# A nanobody against the face of a four-helix bundle

A glutamate sat beside a patch of small and nonpolar residues, placing a negative charge where a nanobody's CDR3 loop met two helices. It belonged to the target, a four-helix bundle protein from Sandaracinus amylolyticus. Every structure and effect described here was computed rather than measured.

Target sequence: MSGNEGVLDVEVVAERAVARLGENAERLRTRSRWLADQVERAAGSLLLNLGEQRHNARGNRRLRLETAAGSASELRSALRFARLYRHLDAAVCEEIDRDLDRVLAMIWRMRRRCGA

Starting nanobody: QVQLVESGGGSVQAGGSLRLSCAASGSISSLYSLGWFRQAPGKEREGVAALLTRIGGTYYANSVKGRFTVSLDNAKNTVYLQMNSLKPEDTALYYCAATSRVSIYPLRPEAYDYWGQGTQVTVSA

Computed backbone of the complex, before any changes:
């Protein structure tokens, strides 16, 4: 994927966030299986819906983007919990959270282009 | 339908190197992850290394970090596993695997839908 254009695709930023979650997923699971399961579901939903919206008709695109935003928000809440209870390092949580915040901003702009 | 064909296995003495190749064909444009797995006799299949096809992110089992490198040649649709500083414990049947499903556990076999036939790696003391 090209970073040489200066602005990253929403899927690339989301994949980077999910990759960082993946690097820490087993550690999280050891400390909280419940939270790890929630993170897994939300991360999968985020990437699936961002990928699917590219290939769907306009009507379904808006729904896919709304679902992806919900999933990104769920991940941010899970990271807040993981940081609070020290299941993951604060720096790791902050790094992932910054990418998810950027993902949400990109989704917001994409949703406006689908005609609210 | 994705087909995976491994090659490059063989016998080598401890400390040696091998490079495994996996040629992917078929409906490969939607793949999410490519992985290398291994299975020694009497043991469960375990993840060795994986690569996210879109952004090139990589994952490694702790036992191979620093020694093995996974890479992808998009022009040839071939994923490689460079194995350096080989140990007798690396002896196993090595499998290439692929999936279009998203998972945060890319070293778990359950994340993968397509599998090659395997190539044997034998490391003697």
């Amino acid at each position: 994927m090209s970073g040489n254009e200066g602005v990253l695709d929403v899927e690339v930023v989301a994949e980077r966030a999910v990759a960082r979650l993946g690097e820490n997923a087993e550690r999280l699971r050891t400390r909280s299986r419940w939270l790890a399961d929630q993170v897994e579901r939300a991360a999968g939903s985020l990437l699936l819906n961002l990928g699917e919206q590219r290939h769907n008709a306009r009507g379904n695109r808006r729904l896919r983007l709304e679902t992806a935003a919900g999933s990104a928000s769920e991940l941010r809440s899970a990271l807040r919990f993981a940081r609070l209870y020290r299941h993951l390092d604060a720096a790791v949580c902050e790094e992932i959270d910054r990418d998810l915040d950027r993902v949400l901003a990109m989704i917001w702009r994409m949703r406006r282009r689908c005609g609210a | 339908q994705v087909q995976l064909v491994e090659s490059g296995g063989g016998s080598v003495q401890a400390g040696g190197s091998l490079r495994l190749s996996c040629a992917a064909s078929g409906s490969i444009s939607s793949l999410y992850s490519l992985g290398w797995f291994r299975q020694a006799p009497g043991k469960e299949r375990e993840g060795v290394a994986a690569l996210l096809t879109r952004i090139g992110g990589t994952y490694y089992a702790n036992s191979v970090k620093g020694r093995f490198t996974v890479s992808l040649d998009n022009a040839k649709n071939t994923v490689y596993l460079q194995m350096n500083s080989l140990k007798p414990e690396d002896t196993a049947l090595y499998y290439c695997a692929a999936t279009s499903r998203v998972s945060i556990y890319p070293l778990r076999p359950e994340a993968y839908d397509y599998w090659g036939q395997g190539t044997q790696v034998t490391v003697s003391a």

Numbering is sequential along each chain and follows no antibody scheme.

At the start, binder V102, I104 and Y105 in CDR3 covered a surface that included target A25, V39, E40, G44 and L47. In CDR1, binder Y32 also reached target L47, while CDR2 lay along the target helix from E11 to E23.

## The charged edges and their neighbors

Round 1 tried R54→D/Y105→I, which was predicted to bind less favorably than the start. Binder R54 had formed a salt bridge with target E11, despite the like charge of the target's own R54 nearby, and binder Y105 had rested on target A25, E26 and E40. The variant could not be placed reliably. Aspartate may have been repelled by the glutamates, and isoleucine may have covered less surface than a ring.

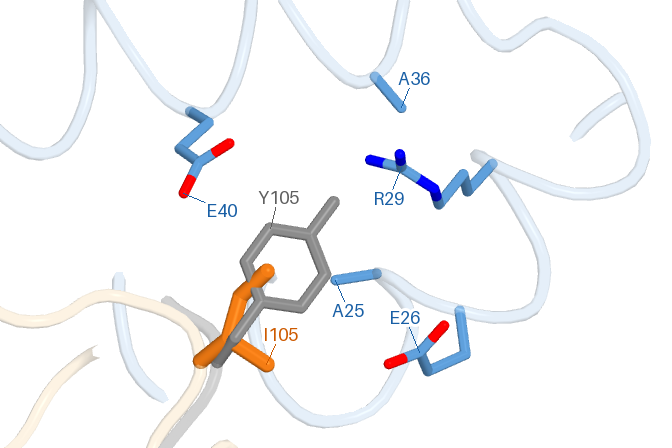
Y105→I laid onto the earlier pose, with the old side chain gray, the new one orange, and target A25, E26, R29 and E40 blue. The close-ups each come from a single predicted structure, whose polar contacts are dashed; the text counts only contacts that most of the models share.

Round 2 tried S103→T/R108→K, and the predicted effect was unfavorable. Binder S103 had only grazed target E40, whereas binder R108 had paired with target E26 and lain against target R29. No dependable pose emerged. Lysine retained the charge, so arginine's flat guanidinium group may have mattered, although threonine's extra methyl could also have been responsible.

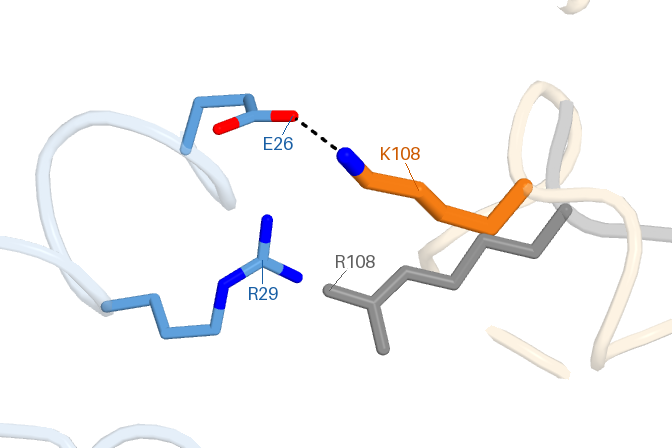
R108→K beside target E26 and R29.

Round 3, L52→H/Y59→L, probably made no difference to modelled binding. Binder Y59 had hydrogen-bonded to the backbone of target A19 and covered target A19, G22 and E23, of which leucine reached only E23. Meanwhile, binder H52 sat against target A19, which L52 had merely brushed. Gain and loss may have canceled, and the starting design was retained.

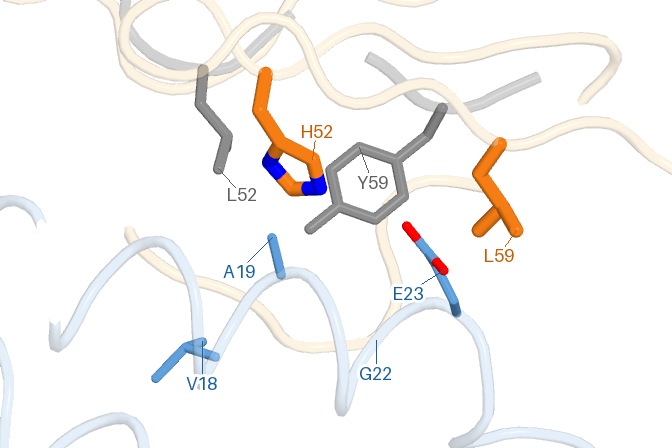
L52→H/Y59→L near target V18, A19, G22 and E23.

Round 4 tried I55→T/A111→S, which was computed to bind less favorably than the start. Binder I55 had leaned on target E15, while binder A111 had no lasting contact. The new pose was uncertain, but threonine may have offered too little nonpolar surface to the glutamate's carbon chain.

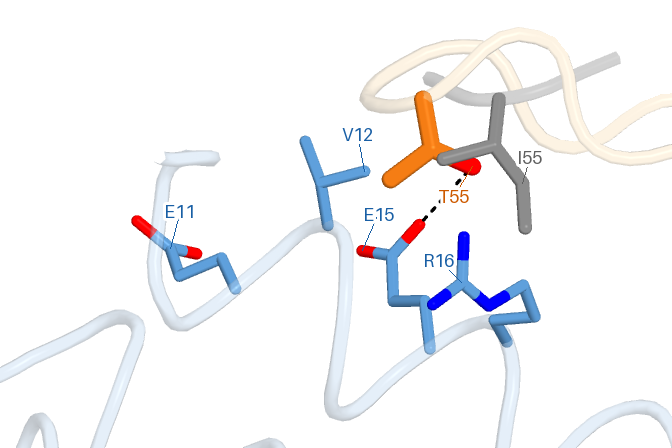
I55→T near target E11, V12, E15 and R16.

## CDR3 across the two helices

Round 5 tried Y59→R/I104→V, with an unfavorable predicted effect. The mutations removed the binder's ring over target A19, G22 and E23 and shortened a side chain lodged against target A25, V39 and E40. Either could have loosened the fit, but there was no trustworthy pose to show which.

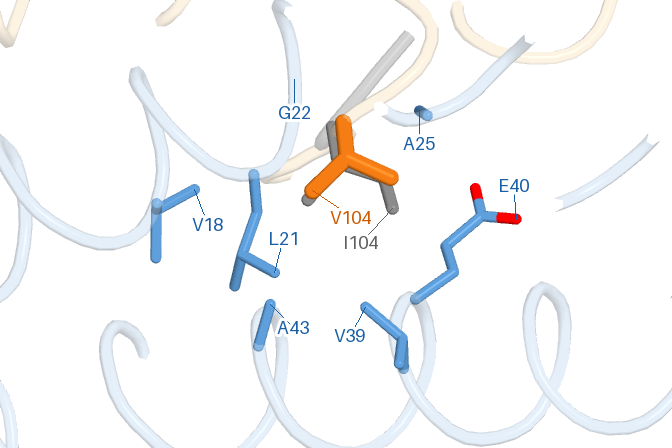
I104→V among target V18, A25, V39, E40 and A43.

Round 6, R54→Y/Y105→W, probably impaired modelled binding. Tyrosine could not preserve the salt bridge to target E11, and tryptophan may have been too bulky for the site at target A25, E26 and E40. The variant's own contacts were unresolved.

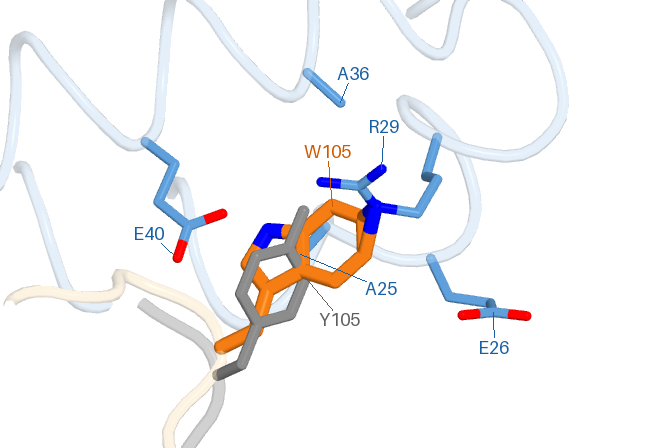
Y105→W near target A25, E26, R29 and E40.

Round 7 tried S103→D/I104→V, which was expected to bind less favorably than the start and found no clear placement. Aspartate put a negative charge where serine had skimmed target E40, suggesting repulsion. Valine again trimmed the side chain facing target A25 and V39, though it was never tested alone.

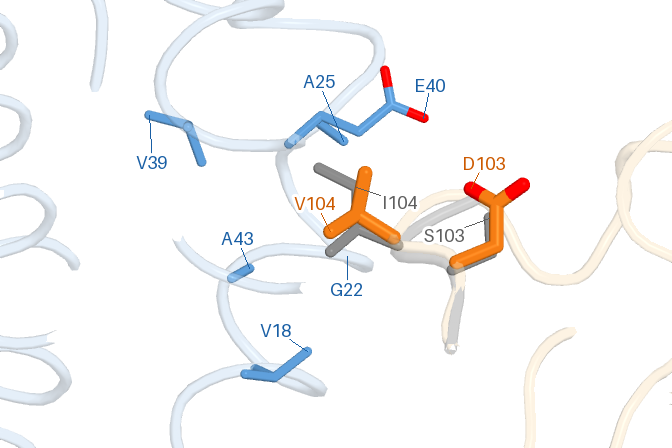
S103→D/I104→V laid onto the earlier pose, near target A25, V39, E40 and A43.

Round 8 tried L52→P/R108→N, and the computed effect was unfavorable. Short, neutral asparagine could not replace the salt bridge to target E26. Proline, at a position that had scarcely met target A19, may have strained the CDR2 backbone. Without a reliable pose, both explanations remained inferences.

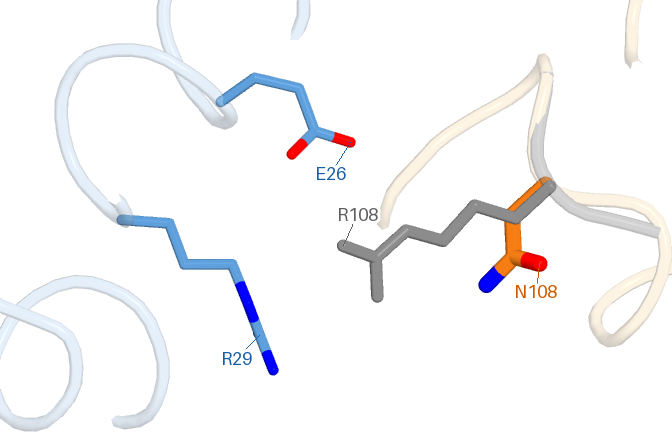
R108→N laid onto the earlier pose, beside target E26 and R29.

Round 9, Y32→F/Y105→F, was predicted to improve binding greatly. Each mutation removed a hydroxyl and kept a ring. Binder F105 retained the contacts with target A25, E26 and E40 and added target R29. Binder F32 only brushed target V18 and L47, where tyrosine had rested on L47, and binder L52 now settled against target A19. Burying a hydroxyl without a good partner is costly, so losing one may have helped, but neither mutation could be credited separately. Both were carried forward in the best design so far.

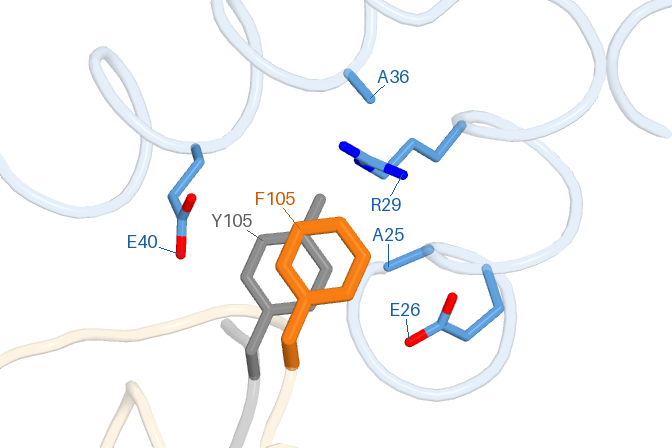
Y105→F near target A25, E26, R29 and E40.

Round 10 tried S103→N/R108→F, which was predicted to bind far less favorably than the best design so far. In that design, binder S103 hydrogen-bonded to target E40 and binder R108 still paired with target E26. The variant had no convincing pose. Phenylalanine could not form the salt bridge, and the longer asparagine may have missed the hydrogen bond.

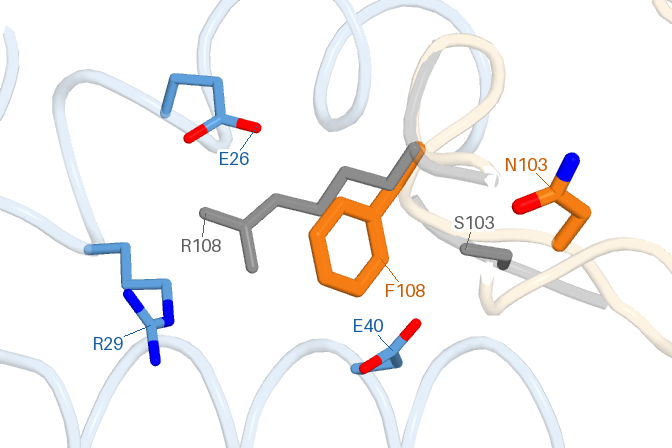
S103→N/R108→F laid onto the earlier pose, with target E26, R29 and E40.

Round 11 tried I104→M/F105→R, with a strongly unfavorable predicted effect. Binder I104 had fitted against target A25, V39 and E40, with a hydrogen bond from its backbone to that glutamate. The new contacts could not be established. Two flexible side chains may have fitted less snugly, and arginine would have brought a like charge toward target R29, which the ring had touched.

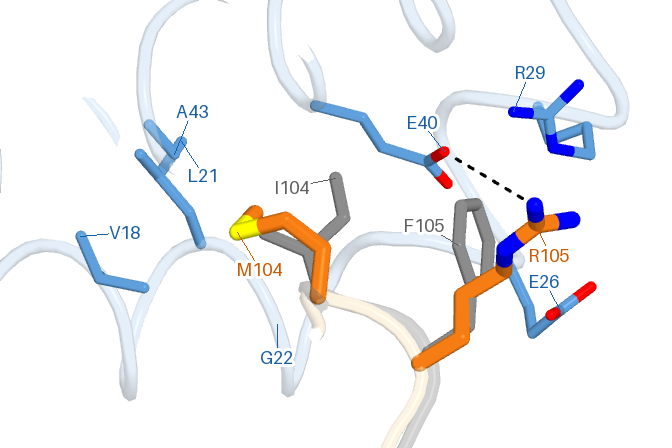
I104→M/F105→R among target V18, G22, E26, R29 and E40.

## The CDR2 helix contacts and the adjoining CDR3 patch

Round 12, R54→N/S103→V, was expected to impair binding severely. In the best design so far, binder R54 formed salt bridges with both target E11 and E15. Asparagine lacked the charge for these, and valine lacked serine's hydroxyl for target E40. These losses plausibly explained the result, although the variant's placement was uncertain.

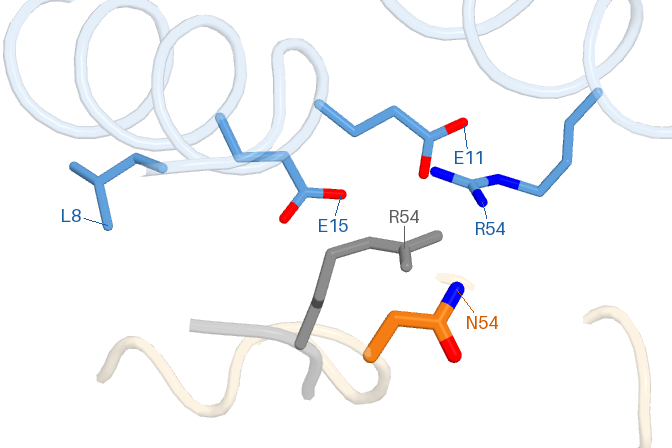
Binder R54→N near target E11, E15 and R54.

Round 13 tried I55→V/V102→F, which was computed to bind far less favorably than the best design so far. Binder I55 had touched target E15, and binder V102 had sat on target G44 and L47. No reliable pose was found. A helical glycine lets a partner approach closely, so phenylalanine may have wedged the surfaces apart.

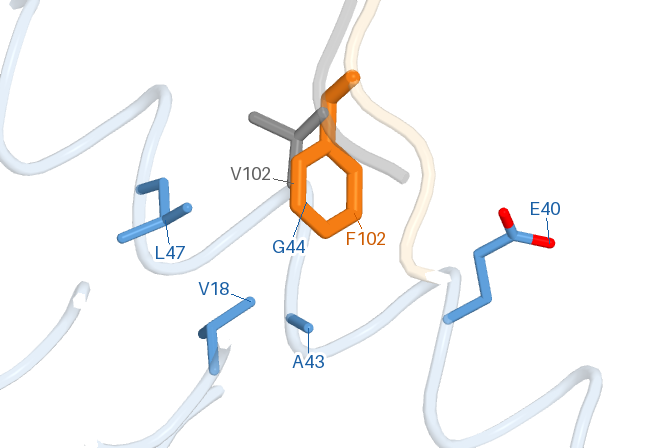
V102→F near target E40, A43, G44 and L47.

Round 14 tried I55→V/G57→Y, and the predicted effect was strongly favorable. Binder V55 kept the contact with target E15 and added target R16. Where glycine had made no lasting contact, binder Y57 lay across target A19, R20 and E23, and binder R54 also gained packing against target E11. The added ring surface was a plausible source of the gain, though it was not isolated. Valine's presence here also suggested that V102→F had been the main liability in round 13. Both new mutations were carried forward.

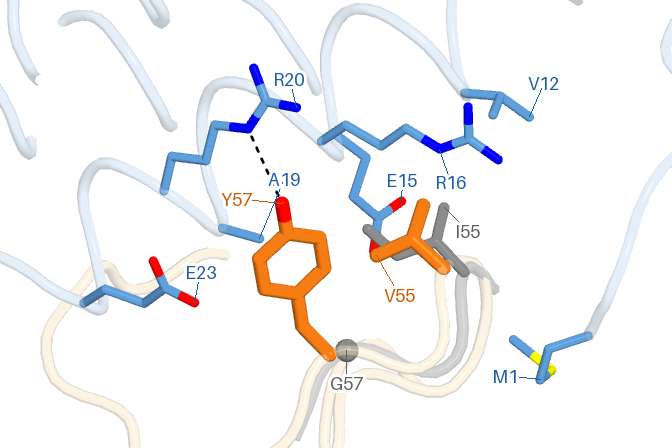
I55→V/G57→Y along target E15, R16, A19, R20 and E23.

Round 15, G56→R/F105→S, probably impaired modelled binding relative to this new design. Neither residue at binder position 56 engaged the target steadily. Binder S105 hydrogen-bonded to target R29 but gave up the ring's packing on target A25, E26, R29 and E40, apparently a poor exchange.

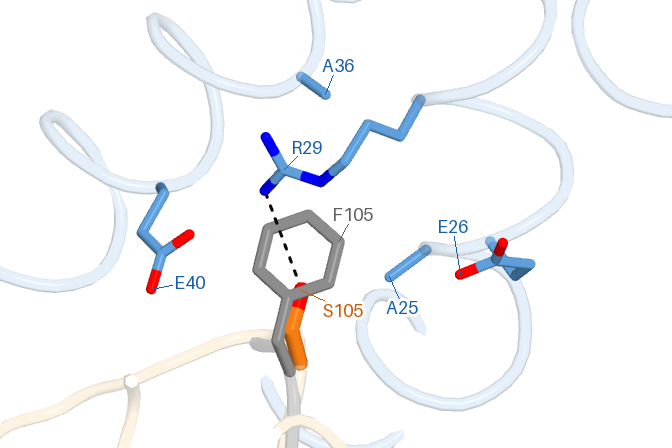
F105→S near target A25, E26, R29 and E40.

Round 16 tried L52→F/F105→M, which was predicted to bind far less favorably than the best design so far and had no dependable pose. Phenylalanine may have crowded target A19, where leucine had fitted, and methionine may not have matched the flat ring between target A25, E26, R29 and E40.

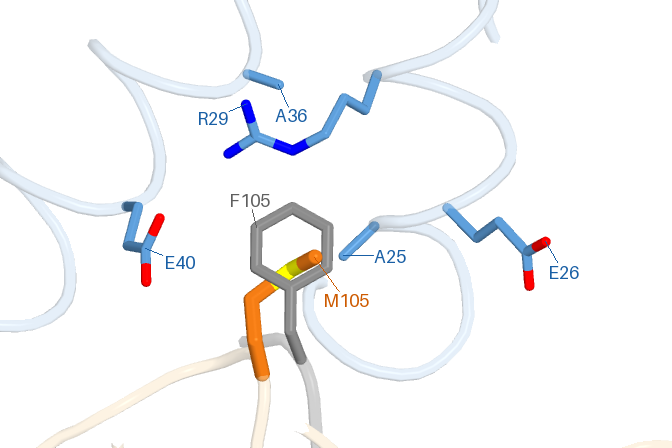
F105→M near target A25, E26, R29 and E40.

## The whole interface

The best design overall came from round 14 and carried Y32→F/I55→V/G57→Y/Y105→F. It had a confidently modelled interface and was predicted to bind far more favorably than the start.

Final nanobody: QVQLVESGGGSVQAGGSLRLSCAASGSISSLFSLGWFRQAPGKEREGVAALLTRVGYTYYANSVKGRFTVSLDNAKNTVYLQMNSLKPEDTALYYCAATSRVSIFPLRPEAYDYWGQGTQVTVSA

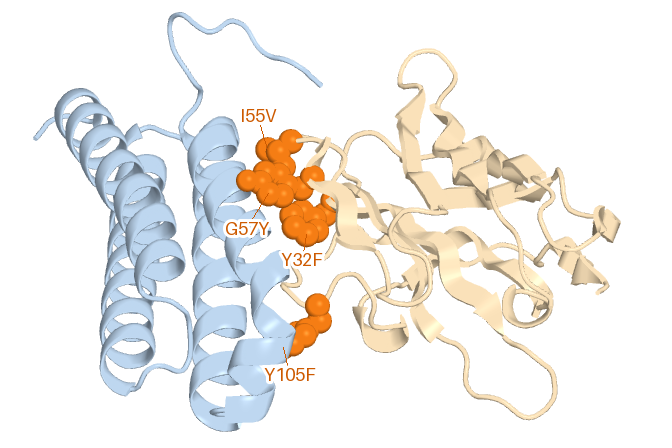
The final complex, with the target pale blue, the binder pale orange, and side chains that differ from the start as orange spheres.

The predictions favored closely fitted rings and nonpolar side chains, supported by partners for the target's glutamates. In CDR3, this meant a compact V102 over target G44 and L47, I104 against target A25 and V39, and F105 between target A25, E26, R29 and E40. In CDR2, it meant Y57 and Y59 over the target helix from A19 to E23, with the modestly sized L52 and V55 alongside. Binder F32 in CDR1 rested on target E15 and L47. The favored polar partners were binder R54 for target E11 and E15, binder S103 for target E40, and binder R108 for target E26.

Because mutations came in pairs, preferences at single positions remained tentative. The predictions nevertheless disfavored every variant that replaced either of those arginines, altered binder S103 or I104, enlarged binder V102, or put anything other than phenylalanine in place of binder Y105.